Student: The target is a bacterial HicB family antitoxin from a type II toxin-antitoxin system: MEHTNLHRYSRHVYFDEEDGGFVALCTEFPHLSAFGATREAALDELEVVLGGAVEVFREEGWPLPEPATAPEPEALPSGKFQVRLPRSLHGQLTARAKQEGVSQNTLVIALVAAGLAGHPTHPAESGVVSTGR

The starting binder is a nanobody: QVQLVETGGGSVQAGDSLTLSCAASERLRFMNYMGWYRQVPGKEREPVAALNIVRDKTNYADSVEGRFTISRDNAKNTMYLRMSSLKPEDTAVYYCAAESMFSPGGGYTYWGQGTQVTVSS

The predicted pose of the binder on its target:
Amino acid sequence: MEHTNLHRYSRHVYFDEEDGGFVALCTEFPHLSAFGATREAALDELEVVLGGAVEVFREEGWPLPEPATAPEPEALPSGKFQVRLPRSLHGQLTARAKQEGVSQNTLVIALVAAGLAGHPTHPAESGVVSTGR
Amino acid sequence: QVQLVETGGGSVQAGDSLTLSCAASERLRFMNYMGWYRQVPGKEREPVAALNIVRDKTNYADSVEGRFTISRDNAKNTMYLRMSSLKPEDTAVYYCAAESMFSPGGGYTYWGQGTQVTVSS
Repeated sequence: MEHTNLHRYSRHVYFDEEDGGFVALCTEFPHLSAFGATREAALDELEVVLGGAVEVFREEGWPLPEPATAPEPEALPSGKFQVRLPRSLHGQLTARAKQEGVSQNTLVIALVAAGLAGHPTHPAESGVVSTGR
Repeated sequence: QVQLVETGGGSVQAGDSLTLSCAASERLRFMNYMGWYRQVPGKEREPVAALNIVRDKTNYADSVEGRFTISRDNAKNTMYLRMSSLKPEDTAVYYCAAESMFSPGGGYTYWGQGTQVTVSS
């Protein structure tokens, strides 16, 4: 039972209208994503990258994320809301989404997921990254 | 940790072609994106071309669109930048960059050491 329990990590799959395919995500690893022409293809690719992530985290000595608990179904909000952004921040979001080749909605989901997991967001941490840290 | 090594830089004449290679120490399927940047001494590093690995989509700076092509070979863990119709203003140090899916802090971009491209008129 001390093997990695990959089944305990979340999988979310949805259709991305902009790219015409399926996106698969894992909440516990907010920087992983997978894409495929079918739900099954996207999920299969997610399994590959999730397995790779666990392997690398162990090799590097990084702590694995704790599996998320399922939200209470009757208490769940709709998942839709409006937010107003300063013009400059909205511009940064648009530019980053274009640079990465994803929809703004997809990028916002990834950034919010990272923030809720306690990881720094891209704007505060993405200025300069050294490979020799 | 991801290591990136650029090769293929050099000196050429205006109008010539040159192909840069970026070998990665990790499988490309484990990257969110890879790209090429360039820097002229005394100026900020600027984006040249980007490849969204997950979606297999490319993006180019206006100044190079139509002349430069980014591509990859997954089996060799290598990204390429094919540069044609080179101009003296393309003279710069070219860097490859990658964002790994496996960075625990998120948003980490790994950089190569750079390769010089010099285009004479």

How does it sit?

Tutor: Every structure and binding change here is a computational prediction, unconfirmed by measurement. Numbering runs sequentially along each chain. In the binder's CDR1, Arg29 and Phe30 meet a target helix, while Asn32 hydrogen-bonds to the target's His31 backbone. In CDR2, Val54 rests on a target strand, and Arg55 and Lys57 pair with nearby aspartates. In CDR3, Met101, Phe102 and Pro104 cover a largely nonpolar patch.

Student: The first step is Arg29Phe/Ser103Tyr. The binder's Arg29 forms a salt bridge with the target's Glu45 and rests on Val48; Ser103 grazes the target's His31. How would you classify the effect on binding?

Tutor: Greatly decreased, by prediction, with no reliable placement on the target. Phenylalanine cannot pair with glutamate, a plausible cause, though the substitutions aren't tested separately.

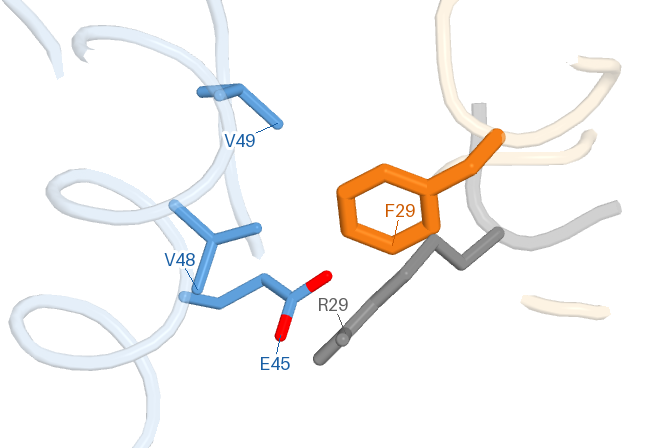
Arg29Phe near the target's Glu45, Val48 and Val49, with the old side chain gray, the new one orange and target residues blue. The close-ups each come from a single predicted structure, whose polar contacts are dashed; the text goes by what most predictions agree on, which may be fewer bonds.

Student: The binder's Val54 lies against the target's Ala34. Should I expect Val54Thr to boost binding?

Tutor: No, expect a decline. Threonine only brushes the target's Ser33 and Phe35, the binder shifts, and its Arg55 loses the salt bridge to Asp16. A hydroxyl probably suits this spot less well than valine's methyl.

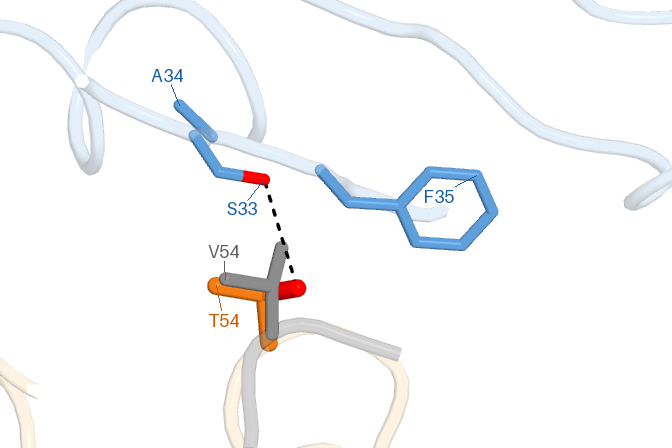
Val54Thr beside the target's Ser33, Ala34 and Phe35.

Student: In CDR3, Gly105 skims the target's His31 and Tyr108 has no lasting contact. Is binding better after Gly105Ala/Tyr108His?

Tutor: Not better; it is predicted to be about the same. The binder's Pro104 reaches the target's Phe57 as the pose moves, but neither new residue adds a contact. We keep the starting design.

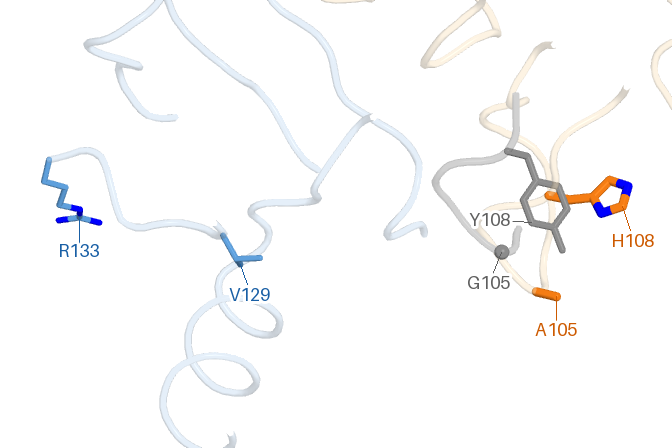
Gly105Ala/Tyr108His with the target's Val129 and Arg133.

Student: Neither Asn59 in CDR2 nor Glu99 in CDR3 steadily touches the target. Does Asn59Val/Glu99Ile weaken or strengthen binding?

Tutor: It weakens predicted binding sharply, leaving the pose uncertain. Target contacts don't explain this; either residue might support the binder's loops.

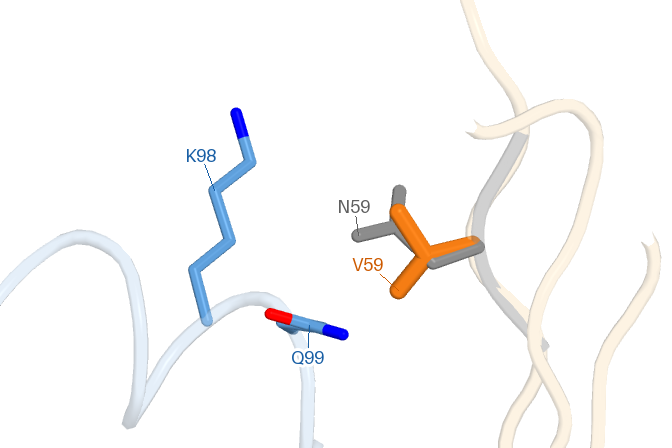
Asn59Val laid onto the earlier design's pose, with the target's Lys98 and Gln99.

Student: Ser103Ala/Tyr108Glu replaces the serine grazing the target's His31 and the tyrosine without steady contact. Does this variant bind more tightly than the best design so far?

Tutor: No, computed binding is essentially unchanged, so it isn't kept. The pose shifts, Ala103 just reaches the target's His31 and Trp62, and Glu108 finds no partner. The serine's hydroxyl seems dispensable.

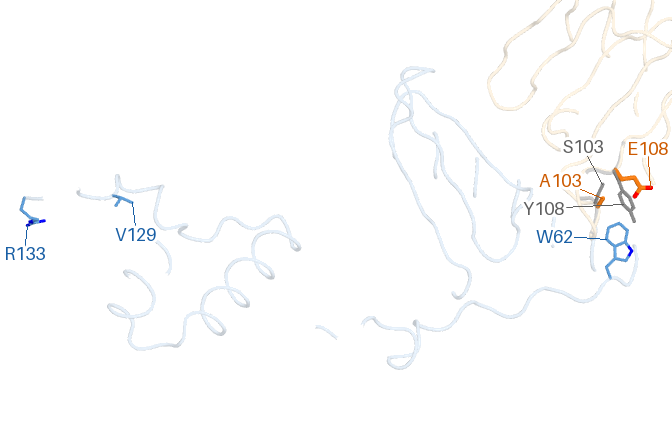
Ser103Ala/Tyr108Glu with the target's Trp62, Val129 and Arg133.

Student: How would you classify Glu99Tyr/Tyr110Ser, at two CDR3 positions lacking stable target contacts?

Tutor: Predicted binding is greatly decreased, and no dependable pose emerges. Both failed variants that replace Glu99 carry a second substitution, so its role remains open.

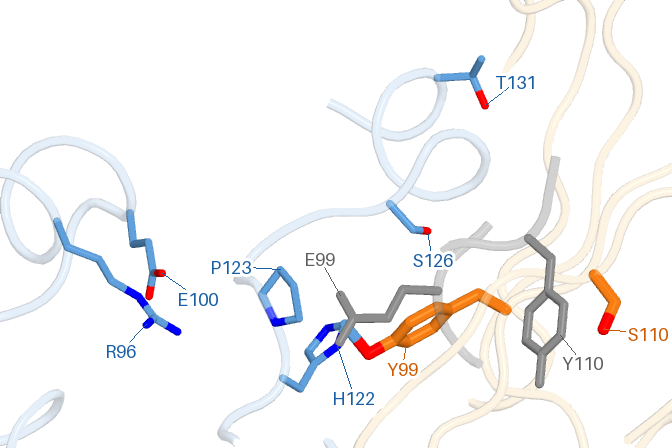
Glu99Tyr/Tyr110Ser with target residues including Arg96, Glu100 and Thr131.

Student: Tyr33 in CDR1 has no persistent contact, while the binder's Pro104 lies on the target's Trp62. Should I expect a boost from Tyr33Ile/Pro104Val?

Tutor: No, expect a steep decline, with the binder's position unresolved. Proline may both stiffen CDR3 and fit against tryptophan, but Tyr33Ile could contribute too.

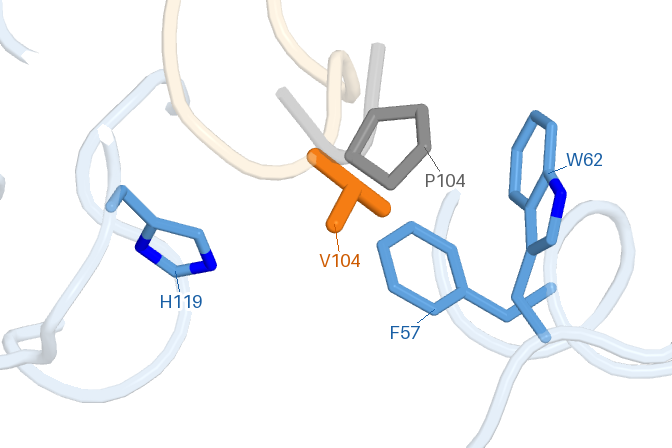
Pro104Val laid onto the earlier design's pose, near the target's Phe57, Trp62 and His119.

Student: Is binding better after Tyr110Leu alone, again replacing a binder residue without steady contact?

Tutor: It's predicted to be far worse, with no trustworthy pose. This isolates Tyr110, which may brace CDR3 from within the nanobody. Its loss could also account for the Glu99Tyr/Tyr110Ser result.

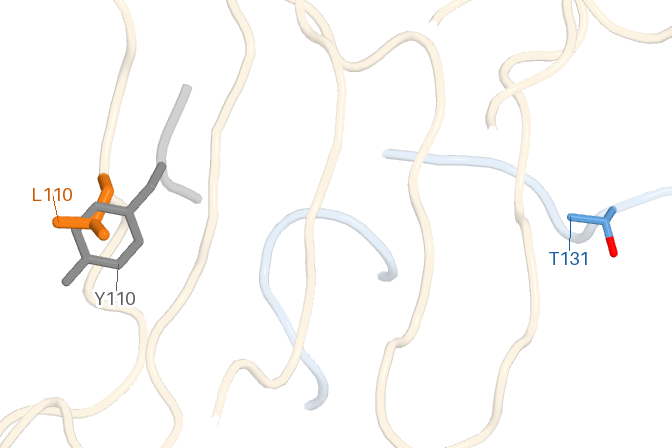
Tyr110Leu with the target's Thr131.

Student: The binder's Phe102 covers the target's Leu32, Gly52, Ala53 and Val56, and Ser103 grazes His31. Does Phe102Leu/Ser103Tyr weaken or strengthen binding?

Tutor: It strengthens predicted binding and becomes the best design so far. Leu102 gives up the target's Leu32, keeps the helix contacts, and hydrogen-bonds through its backbone to His31. Tyr103 spreads over the target's Val56, Glu60 and Trp62. In the shifted pose, the binder's Pro104 gains His31 and Phe57, while its Asn32 loses the hydrogen bond.

The broader coverage probably helps, though the credit belongs to the pair. Tyrosine's acceptance here also points toward Arg29Phe as the trouble in the first step.

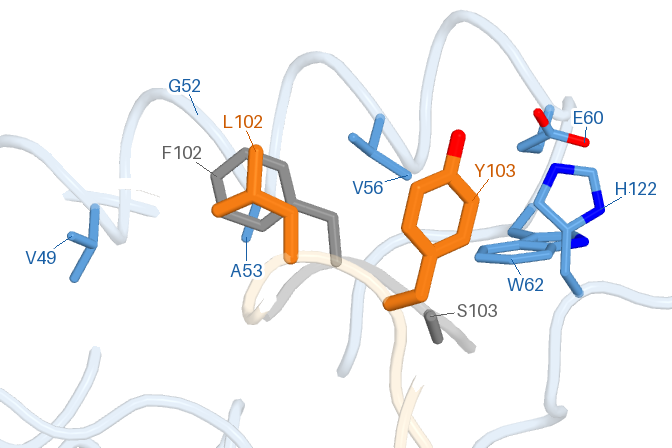
Phe102Leu/Ser103Tyr among target residues including Gly52, Ala53, Val56, Glu60 and Trp62.

Student: Tyr103Thr/Tyr108Phe replaces that ring on the target's Val56, Glu60 and Trp62, plus the still unengaged Tyr108. Does it bind more tightly than the new best?

Tutor: No, modelled binding is weaker. Thr103 merely skims the target's Phe57 and Trp62, Phe108 stays unengaged, and the binder's Leu102 and Pro104 lose their hold on His31. Threonine is probably too short to span the patch.

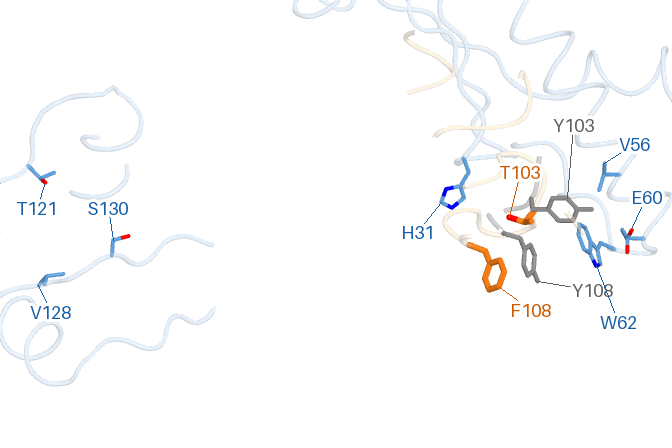
Tyr103Thr/Tyr108Phe with target residues including His31, Val56, Glu60 and Trp62.

Student: And how would you classify Gly106Leu/Tyr108Arg, where neither CDR3 residue has a regular target partner?

Tutor: Predicted binding is roughly unchanged, and the pair isn't kept. Leu106 meets the target's Leu111 as the pose shifts, while Arg108 makes no steady contact. An extra contact need not bring a gain.

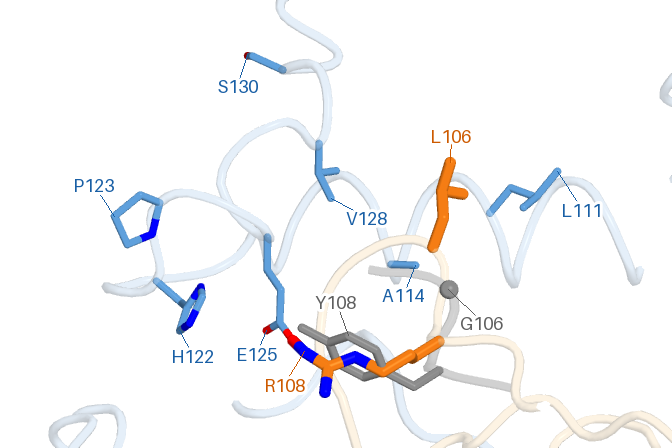
Gly106Leu/Tyr108Arg with target residues including Leu111, Ala114 and Glu125.

Student: The binder's Phe30 now rests on the target's Val48, Val49 and Gly52. Should I expect Phe30Leu to boost binding?

Tutor: No, a decline is likely. Leucine retains only Val49, and a new contact between the binder's Tyr33 and the target's Gly127 doesn't compensate. The broad ring seems to cover this helix face better.

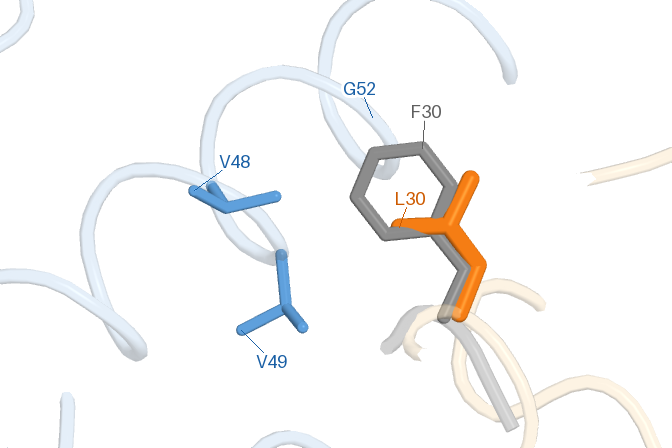
Phe30Leu against the target's Val48, Val49 and Gly52.

Student: Is binding better after Tyr103Gly/Gly105Gln? Tyr103 covers the target's Val56, Glu60 and Trp62, while Gly105 now lacks steady contact.

Tutor: It's worse, as modelled. Gly103 hardly reaches the target's Phe57 and Trp62, and Gln105 brushes His31. The binder's Asn32 regains its bond to His31, but Leu102 and Pro104 lose their contacts there. As with threonine, the missing ring may let the loop slip.

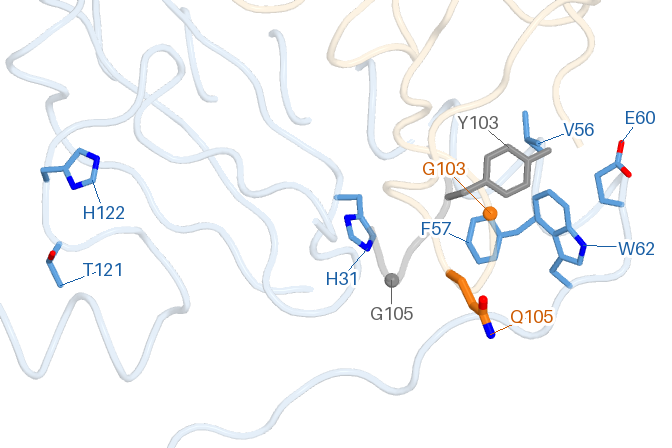
Tyr103Gly/Gly105Gln with target residues including His31, Val56, Phe57 and Trp62.

Student: The binder's Tyr33 has no steady contact, and its Lys57 pairs with the target's Asp19. Does Tyr33Glu/Lys57Arg weaken or strengthen binding?

Tutor: The prediction is that it strengthens it, so both substitutions carry forward. Arg57 forms salt bridges with the target's Glu18 and Asp19, and the binder's Arg55 settles against Asp19. Arginine's broad charged group may suit this acidic loop, although Glu33, still without steady contact, could help indirectly.

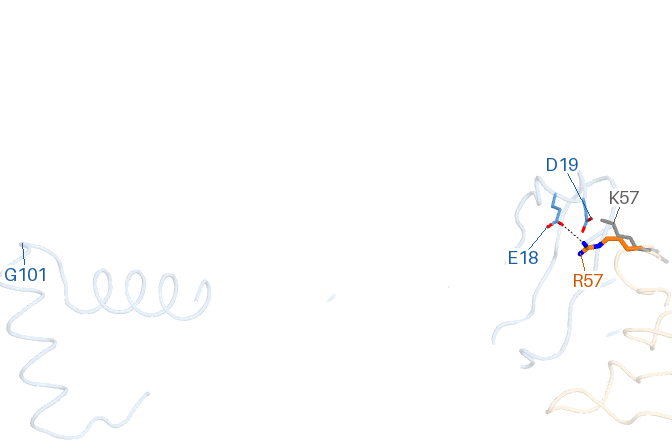
Lys57Arg near the target's Glu18, Asp19 and Gly101.

Student: The binder's Met101 sits on the target's Leu32 and Val49. Does the Met101Leu variant bind more tightly than the best design so far?

Tutor: Yes, it is predicted to, and it takes over as best. Leucine keeps the same partners, while the binder's Leu102 gains the target's Val49 and Tyr103 hydrogen-bonds to Glu60. A branched, less flexible side chain may seat the whole loop better.

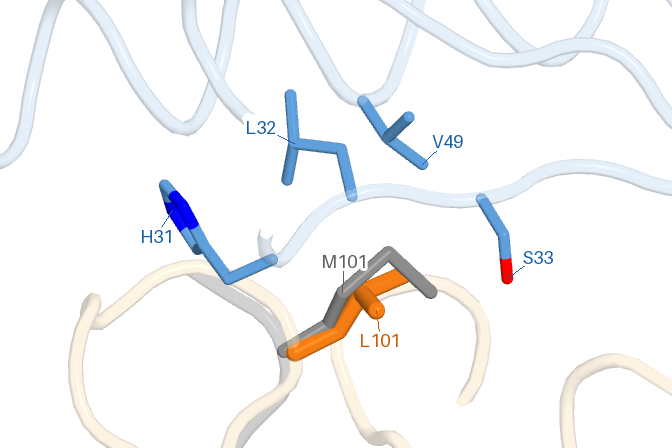
Met101Leu beside the target's His31, Leu32, Ser33 and Val49.

Student: The binder's Leu102 bonds to the target's His31 and covers Val49, Gly52, Ala53 and Val56; Tyr103 engages Val56, Glu60 and Trp62. How would you classify Leu102Asn/Tyr103Gln?

Tutor: Greatly decreased, in the prediction. Asn102 hydrogen-bonds to the target's Ala53 backbone but loses His31, Val49 and Gly52, and Gln103 keeps only Trp62. The binder's Arg55 also packs less against Asp19. Polar amides probably cover this greasy surface poorly.

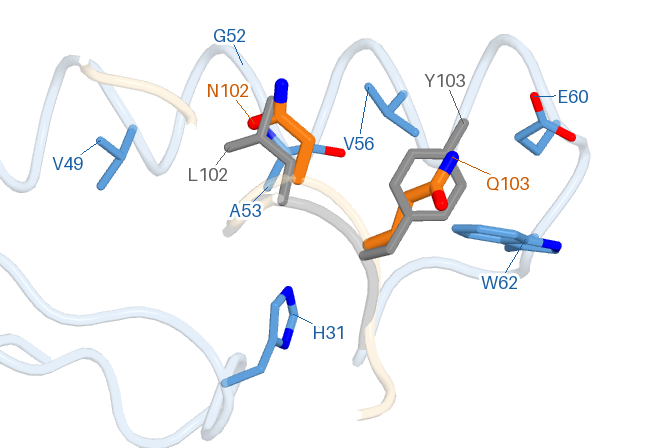
Leu102Asn/Tyr103Gln with target residues including Val49, Ala53, Val56 and Trp62.

Student: The binder's Arg29 holds the target's Glu45 and Val48, and Val54 rests on Ala34. Should I expect a boost from Arg29Lys/Val54Gln?

Tutor: No, expect a large decline. Lys29 preserves arginine's contacts, whereas Gln54 only brushes the target's Ser33, Ala34 and Phe35. That suggests position 54, echoing the threonine result, but doesn't clear lysine.

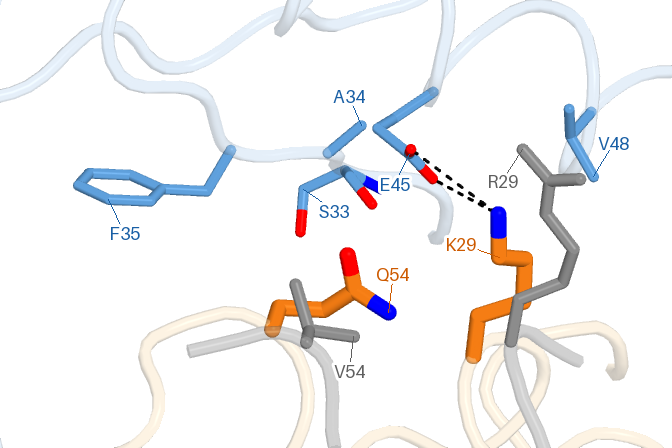
Arg29Lys/Val54Gln with the target's Ser33, Ala34, Phe35, Glu45 and Val48.

Student: Is binding better after Val54Gly/Leu101Val? The binder's Val54 sits on the target's Ala34, and Leu101 on Leu32 and Val49.

Tutor: No, it's computed to be far worse. Gly54 scarcely meets the target's Phe35, Val101 loses Leu32, and the binder's Tyr103 loses its hydrogen bond to Glu60. Both smaller residues probably leave gaps.

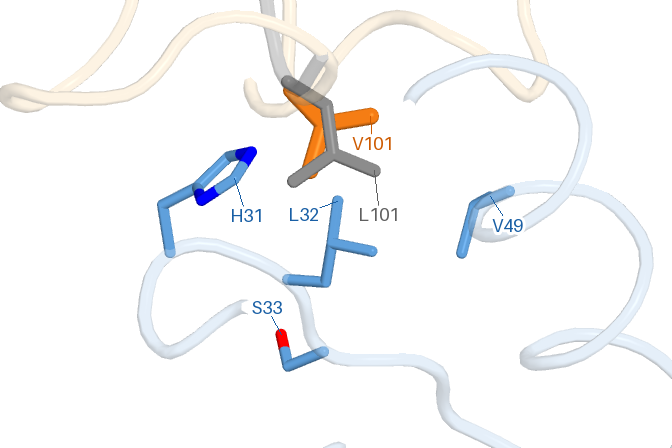
Leu101Val near the target's His31, Leu32, Ser33 and Val49.

Student: Which design is best overall?

Tutor: The one carrying Tyr33Glu/Lys57Arg/Met101Leu/Phe102Leu/Ser103Tyr, with a confidently modelled interface and far better predicted binding than the start. Its sequence is: QVQLVETGGGSVQAGDSLTLSCAASERLRFMNEMGWYRQVPGKEREPVAALNIVRDRTNYADSVEGRFTISRDNAKNTMYLRMSSLKPEDTAVYYCAAESLLYPGGGYTYWGQGTQVTVSS

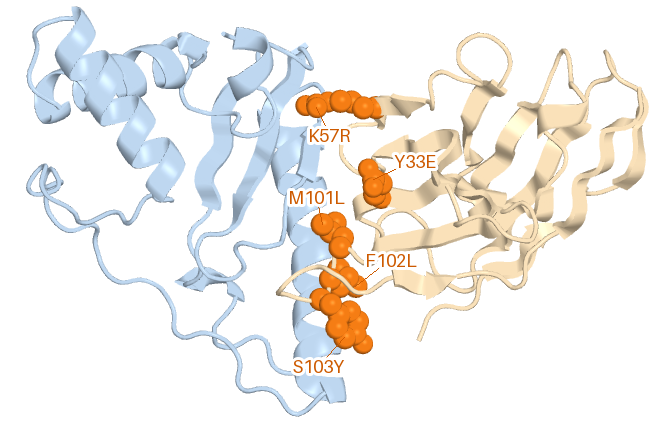
The whole final complex, with the target pale blue, the binder pale orange and side chains that differ from the start as orange spheres.

Student: What does this target want from a binder?

Tutor: The predictions favor close nonpolar packing flanked by positive charges. In CDR3, that means Leu101 on the target's Leu32 and Val49, Leu102 along the helix, Tyr103 across Val56, Glu60 and Trp62, and Pro104 against His31, Phe57 and Trp62. The binder's Phe30 supplies a broad ring for Val48 and Val49, and Val54 a compact nonpolar fit on Ala34.

For charge, they favor the binder's Arg29 opposite Glu45, Arg55 opposite Asp16 and Asp19, and Arg57 opposite Asp19; the Glu18 bridge doesn't persist in the final model.

They argue against shrinking the packing residues of this design or swapping them for small polar groups or amides, though much of that evidence comes from paired substitutions. Binder position 108 appears tolerant, but Tyr110 is best kept despite having no steady target contact.